Engineer: The binder is a minibinder, and the surface it covers is built mostly from two target helices and the loops beside them. The target is an MmgE/PrpD family protein from the Sinorhizobium/Ensifer group, possibly one domain of it. Here are the sequences.

Target: MHGISAEMVAVLTDAEIDMLRRVFEAICIEYDIPREGTRAEHLARFLMAAFSGSLSTEKSLLAAAHSFYLHHIADP
Starting binder: MSLEEEINRAIEEILEAEDAKEAIKEFAKLAKKARRKVLIKTLRRLARLGLKHAKDKKKSENINEMKEIVMINLFRKPPNDD

Here is the predicted structure of the unmutated complex.
């Protein structure tokens, strides 16, 4: 069924949620991102979008998030 | 009324609204207070609603925004509430 985005229909298991949380927390610690605020929200949105089946492992998500943050232009 | 029930009613209000912007802000306030178990239940409900309303662009956009809000709050909470 085309036309339904992964964001709209994803049914996440507890294990997948915990994996995403681990990646989120690890990146926040490494780059000193406050867990509240715009930078944390951007990271959370990035991870939800990246989690689509092609980036479904913890290692692949960490690699993508690391690359994303290193190349993301910081907003003041 | 329980927080779970408030959240479910907020979702219904958002799906019925012509302009859901203020209702989504109220949903966000409720999600901040919710425990992990309630947030996971809410996420699963939003996924089912996304399938139900897949052809309704406006409802689908509002559902996706609510999903983002829920996930952000799940990310902020520890794996087991301490």
């Amino acid at each position: 069924m085309h036309g339904i985005s992964a964001e709209m229909v994803a049914v996440l298991t507890d294990a997948e949620i915990d994996m995403l949380r681990r990646v989120f927390e690890a990146i926040c610690i490494e780059y000193d991102i406050p867990r509240e605020g715009t930078r944390a929200e951007h990271l959370a949105r990035f991870l939800m979008a990246a989690f689509s089946g092609s980036l479904s492992t913890e290692k692949s998500l960490l690699a993508a998030a690391h690359s994303f943050y290193l190349h993301h232009i910081a907003d003041p | 009324m329980s927080l779970e029930e408030e959240i479910n009613r907020a979702i219904e209000e958002i799906l019925e609204a012509e302009d859901a912007k203020e209702a989504i802000k109220e949903f966000a306030k409720l999600a901040k207070k919710a425990r992990r178990k309630v947030l996971i239940k809410t996420l699963r409900r939003l996924a089912r609603l996304g399938l139900k309303h897949a052809k309704d662009k406006k409802k689908s956009e509002n559902i996706n925004e609510m999903k983002e809000i829920v996930m952000i709050n799940l990310f902020r909470k520890p794996p087991n509430d301490d």

What holds the two together?

Analyst: Everything here is computed, structures and outcomes alike; no binder was made or tested, so the effects on binding are predictions. In the model, binder helices 3 and 4 lie on the target. From helix 3, Arg36 and Arg44 form salt bridges with the target's Asp18 and Asp14. From helix 4, Glu68 pairs with the target's Arg45, while Phe75 sits against its Leu20, Phe24, Ala44 and Met48.

Engineer: The first design changes I40G on helix 3 and E68R on helix 4. Is it true, as my colleague thinks, that it binds more poorly than the starting design?

Analyst: Yes, your colleague is right: binding is predicted to be worse, so the start stays the best design so far. Ile40 only grazes the target's Asp14 and Ile17, but Glu68 has a salt bridge to Arg45 and also touches Met48. The model finds no dependable placement for the variant. Arg68 would probably repel Arg45, though Gly40 may contribute too.

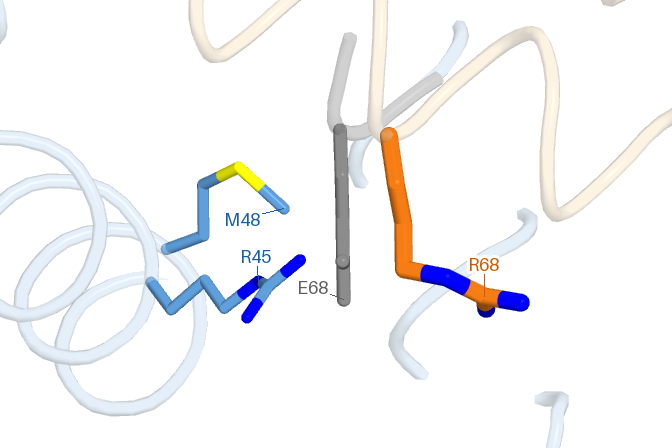
Close-up of E68R with the target's Arg45 and Met48; the old side chain is gray, the new one orange and the target's residues blue. The close-ups each come from a single predicted structure, whose polar contacts are dashed; a bond that most other predictions lack is treated as absent in the text.

Engineer: Next come S60N and N64T, both on helix 4. If they were adopted, would they be worth keeping for binding?

Analyst: Not especially; predicted binding barely changes, and the start is retained. Residue 60 has no steady target contact before or after. Asn64 lightly touches the target's Glu7 and Met8, and Thr64 loses even that. Little was at stake at either position, which probably explains the flat result.

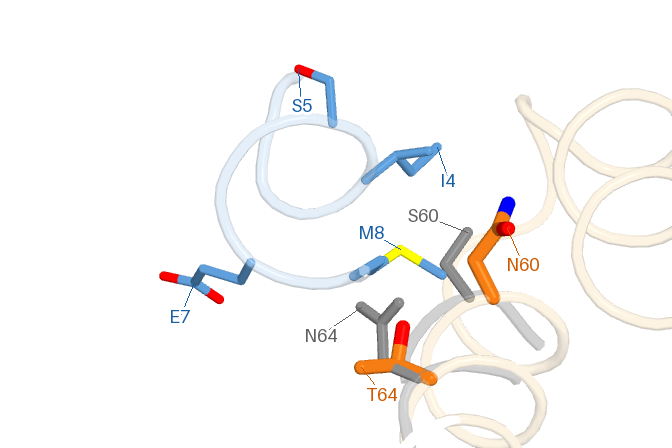
Close-up of S60N and N64T with the target's Ile4, Ser5, Glu7 and Met8.

Engineer: Now R36N on helix 3 with F75I on helix 4. Would that be an affinity-maturing design?

Analyst: No, affinity is expected to stay flat, and the start still leads. Arg36 has a salt bridge to the target's Asp18 but lies near the like-charged Arg21; Asn36 hydrogen-bonds to Arg21 instead. Ile75 keeps Phe75's contacts with Leu20, Phe24, Ala44 and Met48, losing only a backbone hydrogen bond to Arg35. Greasy contact at 75 apparently doesn't require an aromatic ring.

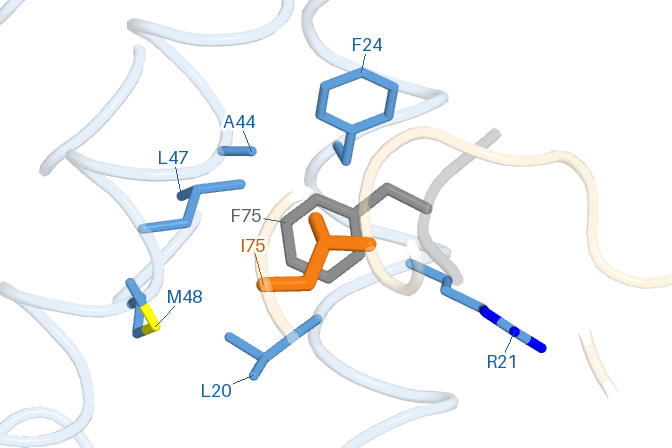
Close-up of F75I with the target's Leu20, Arg21, Phe24, Ala44, Leu47 and Met48.

Engineer: M71W, on helix 4, comes with P79N in the loop after it. My colleague expects weaker binding than the best design so far. Is that so?

Analyst: It is, by prediction: this design ranks worse and is dropped. Met71 rests on the target's Leu12 and Met48, and Pro79 on its Arg21. With both changes, no reliable pose emerges. Trp is much bulkier than Met and may not fit, but the pair doesn't show which change does the harm.

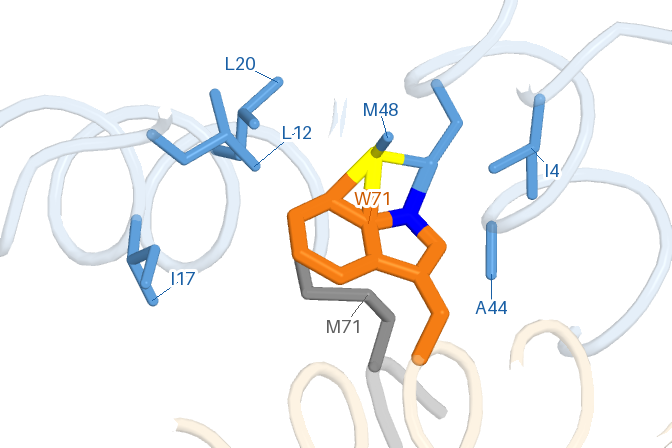
Close-up of M71W with the target's Ile4, Leu12, Ile17, Leu20, Ala44 and Met48.

Engineer: E68R returns, this time with F75N. Would adopting the two help binding?

Analyst: No, binding is predicted to decline sharply, so the start remains the reference. Glu68's salt bridge to the target's Arg45 and Phe75's broad contact with Leu20, Phe24, Ala44 and Met48 are both put at risk, and the variant has no trustworthy pose. Like charges at 68 and a short polar side chain at 75 are both plausible causes.

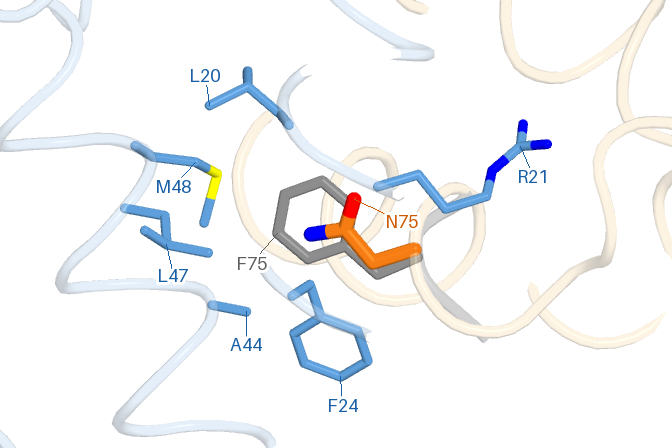
Close-up of F75N, laid onto the earlier design's pose, with the target's Leu20, Arg21, Phe24, Ala44, Leu47 and Met48.

Engineer: The same two positions again, as E68A and F75Q. Would this count as affinity maturation?

Analyst: Yes, it is predicted to mature affinity, and it becomes the best design so far. Ala68 gives up the salt bridge but still touches the target's Ala44 and Arg45. Gln75 contacts Arg21 and Phe24, and its side chain hydrogen-bonds to the backbone of Arg21. The whole pose shifts, bringing new hydrogen bonds from Arg44 and Asn64 to the target's backbone. Gln can combine reach with hydrogen bonding, which may help, but the credit belongs to the pair.

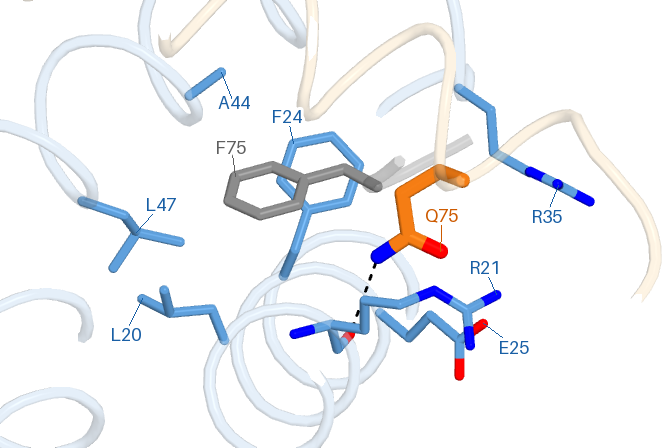
Close-up of F75Q with the target's Leu20, Arg21, Phe24, Glu25, Arg35, Ala44 and Leu47.

Engineer: From that design, K67I and A68E on helix 4. Does this variant bind more poorly, as my colleague thinks?

Analyst: No, it is predicted to bind far more strongly, and it is carried forward. Lys67 lies on the target's Met48 and hydrogen-bonds to Ser52; Ile67 instead packs against Ala6. Glu68 regains the salt bridge to Arg45. The pose shifts again, and Leu43 and Ala47 now meet Val9. Restored charge pairing and a greasier residue 67 both suit their new neighbors, but their shares can't be separated.

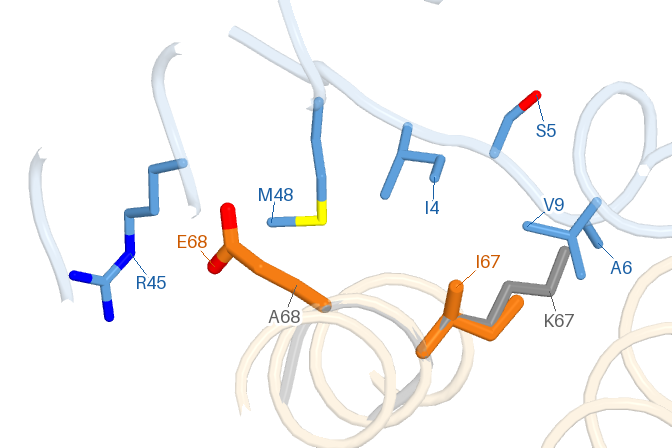
Close-up of K67I and A68E with the target's Ile4, Ser5, Ala6, Val9, Arg45 and Met48, the old binder laid onto the new pose.

Engineer: I72F and R76E, also on helix 4, are next. Are they worth keeping?

Analyst: No, predicted binding falls steeply, and the previous design stands. Ile72 nestles against the target's Ala44, Arg45 and Met48. Arg76 packs on Phe24, and its backbone hydrogen-bonds to Arg35. The variant's placement can't be trusted. The larger Phe or the reversed charge at 76 could be responsible.

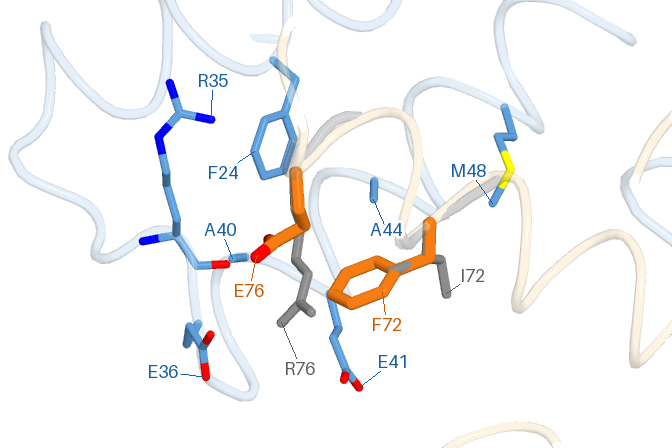
Close-up of I72F and R76E, laid onto the earlier design's pose, with the target's Phe24, Arg35, Glu36, Ala40, Glu41, Ala44 and Met48.

Engineer: On helix 3, R44K and A47V look conservative. Would they mature affinity?

Analyst: No, they are predicted to erode it badly, so neither is kept. Arg44 has a salt bridge to the target's Asp14 and side-chain hydrogen bonds to the backbone of Val9 and Leu12. Ala47 sits close to Val9 and Ala10. No convincing pose survives. Lys keeps the charge but offers fewer hydrogen-bonding groups, and Val may crowd a snug spot; either could matter.

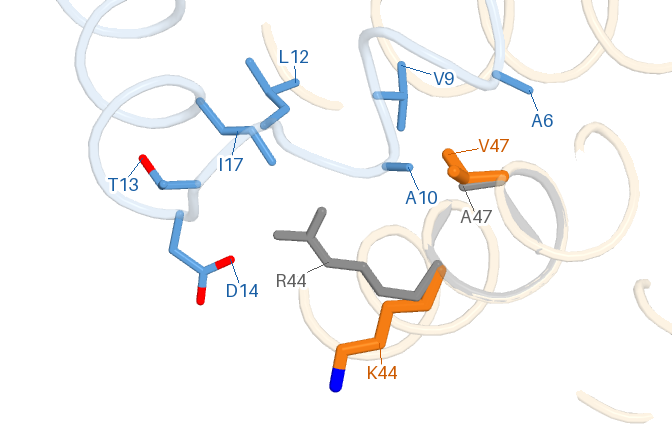
Close-up of R44K and A47V, laid onto the earlier design's pose, with the target's Ala6, Val9, Ala10, Leu12, Thr13, Asp14 and Ile17.

Engineer: L74M and R76H go together on helix 4. My colleague predicts poorer binding than the best design so far. Do you agree?

Analyst: Yes, the prediction is much poorer binding, and the best design is unchanged. Leu74 packs on the target's Ile17, while Arg76 covers Phe24. The model loses a credible pose. L74M is a mild swap in greasiness, whereas His is shorter than Arg and usually uncharged, so R76H is the likelier culprit, though unproven.

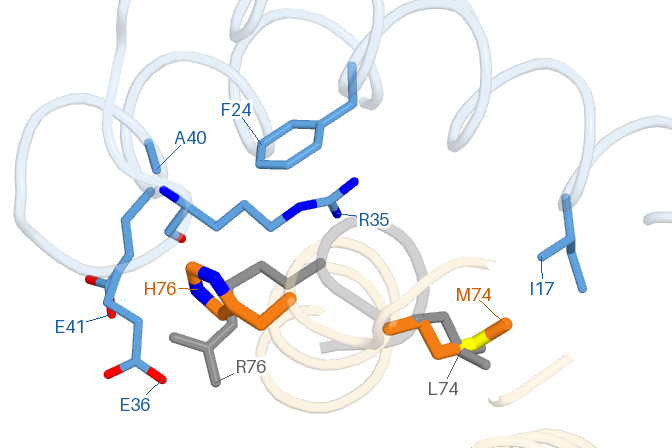
Close-up of L74M and R76H, laid onto the earlier design's pose, with the target's Ile17, Phe24, Arg35, Glu36, Ala40 and Glu41.

Engineer: E61Q and Q75A, on helix 4. Would binding gain if we adopted them?

Analyst: No, it is predicted to drop a great deal, and they are set aside. Residue 61 has no steady target contact either way. Gln75 touches the target's Leu20, Phe24 and Ala44 and hydrogen-bonds to the backbone of Ala44; Ala75 keeps only Phe24. Met71 and Leu74 also lose contacts. The small Ala probably leaves a gap, which makes Q75A the main suspect.

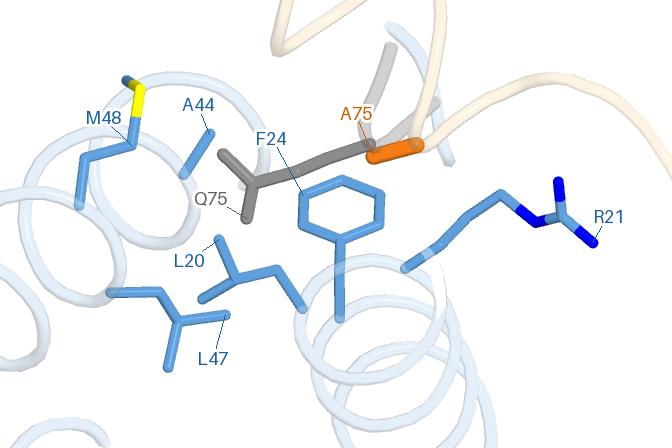
Close-up of Q75A with the target's Leu20, Arg21, Phe24, Ala44, Leu47 and Met48.

Engineer: I40V on helix 3 and E61H on helix 4. Is this an affinity-maturing design?

Analyst: No, affinity is predicted to hold level, and the best design so far stays. Ile40 lightly touches the target's Asp14 and Ile17; Val40 keeps just the Asp14 contact. His61, like Glu61, has no steady contact. Val is only slightly smaller than Ile, consistent with the small effect.

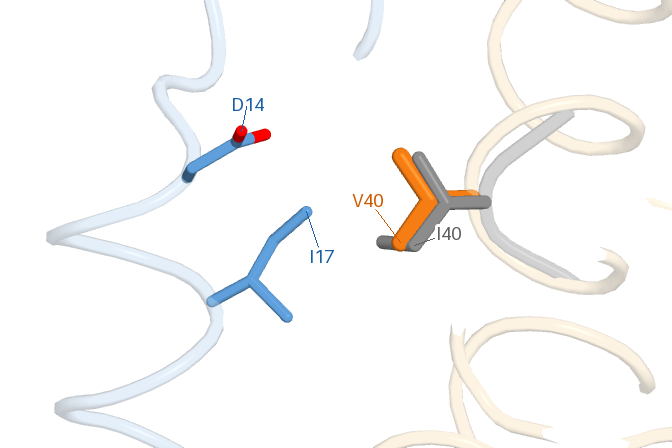
Close-up of I40V with the target's Asp14 and Ile17.

Engineer: M1S at the start of the chain and K58V on helix 4. Does this variant bind less well, as my colleague believes?

Analyst: No, it is predicted to bind better, and it becomes the best design so far. Yet neither position has a steady target contact before or after, so the interface doesn't explain the gain. I would treat it as a result without a known cause.

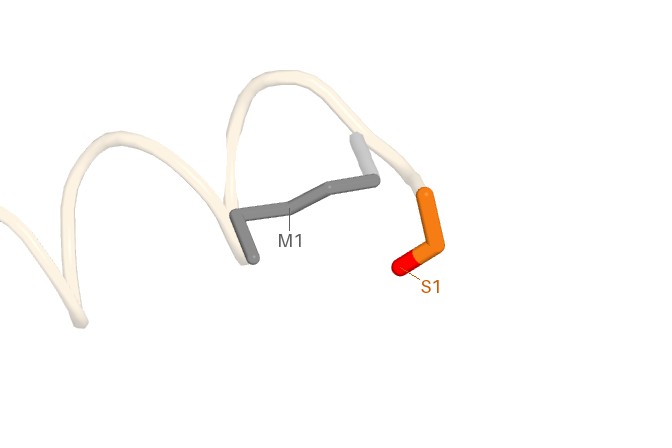
Close-up of M1S, with no target residue close enough to be drawn.

Engineer: Building on that, I40L on helix 3 and P79A in the last loop. Worth keeping?

Analyst: No, binding is predicted to suffer heavily, and the pair is not adopted. Ile40 packs on the target's Ile17, while Pro79 only brushes Arg21 and Glu25. The variant gives no firm pose. Leu is the same size as Ile but branches differently, so it may fit less well; the pair leaves that open.

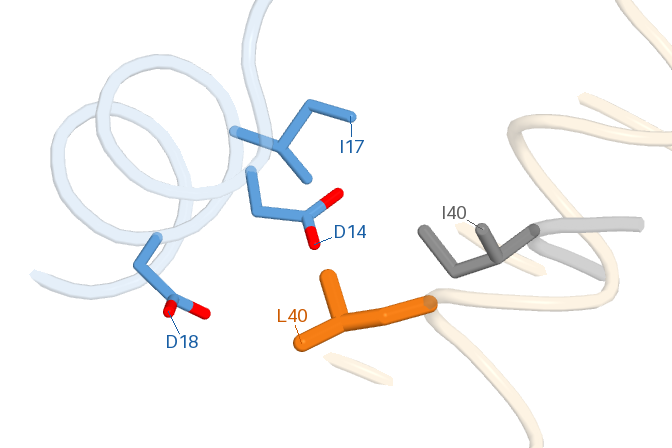
Close-up of I40L with the target's Asp14, Ile17 and Asp18.

Engineer: I67K and Q75F would put the original residues back at two positions. Would that mature affinity?

Analyst: No, it is predicted to erode affinity severely, so Ile67 and Gln75 stay. Ile67 packs on the target's Ala6, where a charged Lys is probably less suited. Gln75 contacts Leu20, Phe24 and Ala44 and hydrogen-bonds to Ala44's backbone, a bond Phe's side chain can't make. No dependable pose results, and the two effects remain entangled.

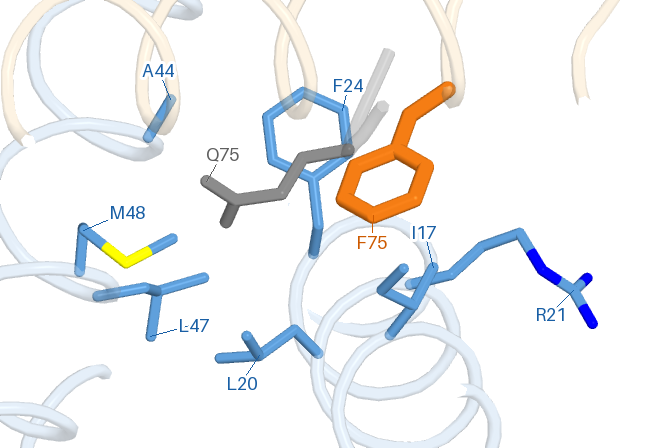
Close-up of Q75F with the target's Ile17, Leu20, Arg21, Phe24, Ala44, Leu47 and Met48.

Engineer: Q75L with P79A. Does my colleague have it right that binding is poorer than in the best design so far?

Analyst: No, predicted binding is comparable, so there is no reason to replace the best design. Leu75 loses the hydrogen bond but touches the target's Leu20, Arg21, Phe24 and Ala44. Ala79 brushes Arg21 and Glu25 just as Pro79 does. Leu's greasy bulk probably compensates for the lost polarity. P79A is tolerated here, which shifts suspicion for the earlier I40L pair towards Leu40.

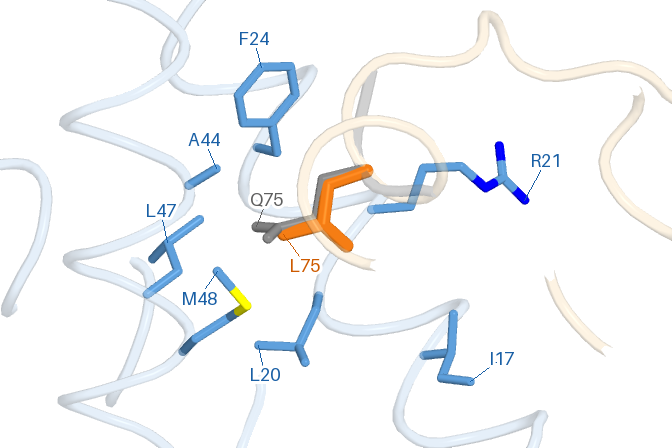
Close-up of Q75L with the target's Ile17, Leu20, Arg21, Phe24, Ala44, Leu47 and Met48.

Engineer: R44L on helix 3 and K77W in the loop after helix 4. Would adopting them improve binding?

Analyst: No, a large loss is predicted, and the best design is kept. Leu44 can't form Arg44's salt bridge to the target's Asp14 or its hydrogen bonds to the backbone of Val9 and Leu12. Lys77 only skims Arg21 and Arg35. The pose is again unreliable. Losing the charge at 44 is the likelier reason, though Trp77 isn't cleared.

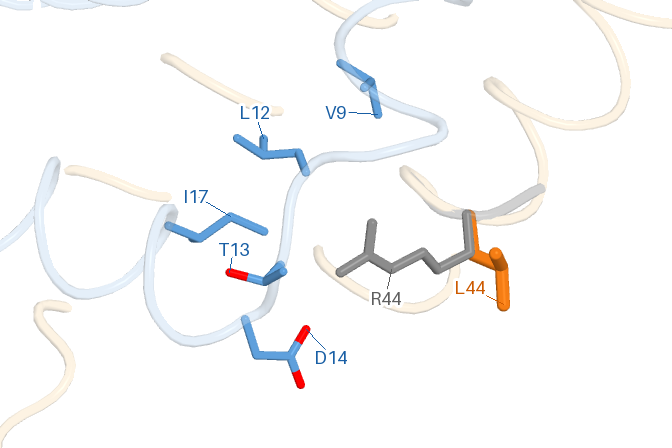
Close-up of R44L, laid onto the earlier design's pose, with the target's Val9, Leu12, Thr13, Asp14 and Ile17.

Engineer: Which design finishes as the overall best?

Analyst: The one with M1S, K58V, K67I and F75Q, with Glu68 back as it was at the start. It is predicted to bind far better than the starting design.

Final binder: SSLEEEINRAIEEILEAEDAKEAIKEFAKLAKKARRKVLIKTLRRLARLGLKHAKDKVKSENINEMIEIVMINLQRKPPNDD

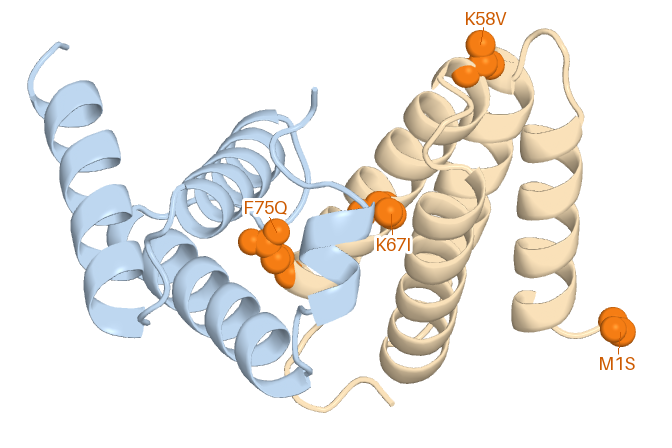
The whole final complex, target pale blue and binder pale orange, with the side chains that differ from the start as orange spheres.

Engineer: So what does this target want from a binder?

Analyst: The predictions favor charge pairing at the edges and well-fitted greasy contacts between. At 44, keep Arg for the target's Asp14 and nearby backbone; Lys and Leu both appear only in losing pairs. At 68, Glu suits Arg45; Ala can pass, but Arg is best avoided. Arg76 lies by Phe24 and Glu36, and neither Glu nor His is supported there.

Position 75 needs reach towards Leu20, Phe24 and Ala44. Gln serves well and Leu or Ile can hold level, while Asn and Ala look too small. Phe works in the starting pose but not in the later pair with Lys67. At 67, Ile suits Ala6 better than Lys appears to.

Keep Ile or Val at 40, and leave Ala47, Met71, Ile72 and Leu74 alone, since every pair that alters them loses, though none isolates the cause. Position 36 is more forgiving: Asn replaces Arg there without a predicted loss. Above all, avoid like charge against Arg45 and oversized side chains in spots that are already filled.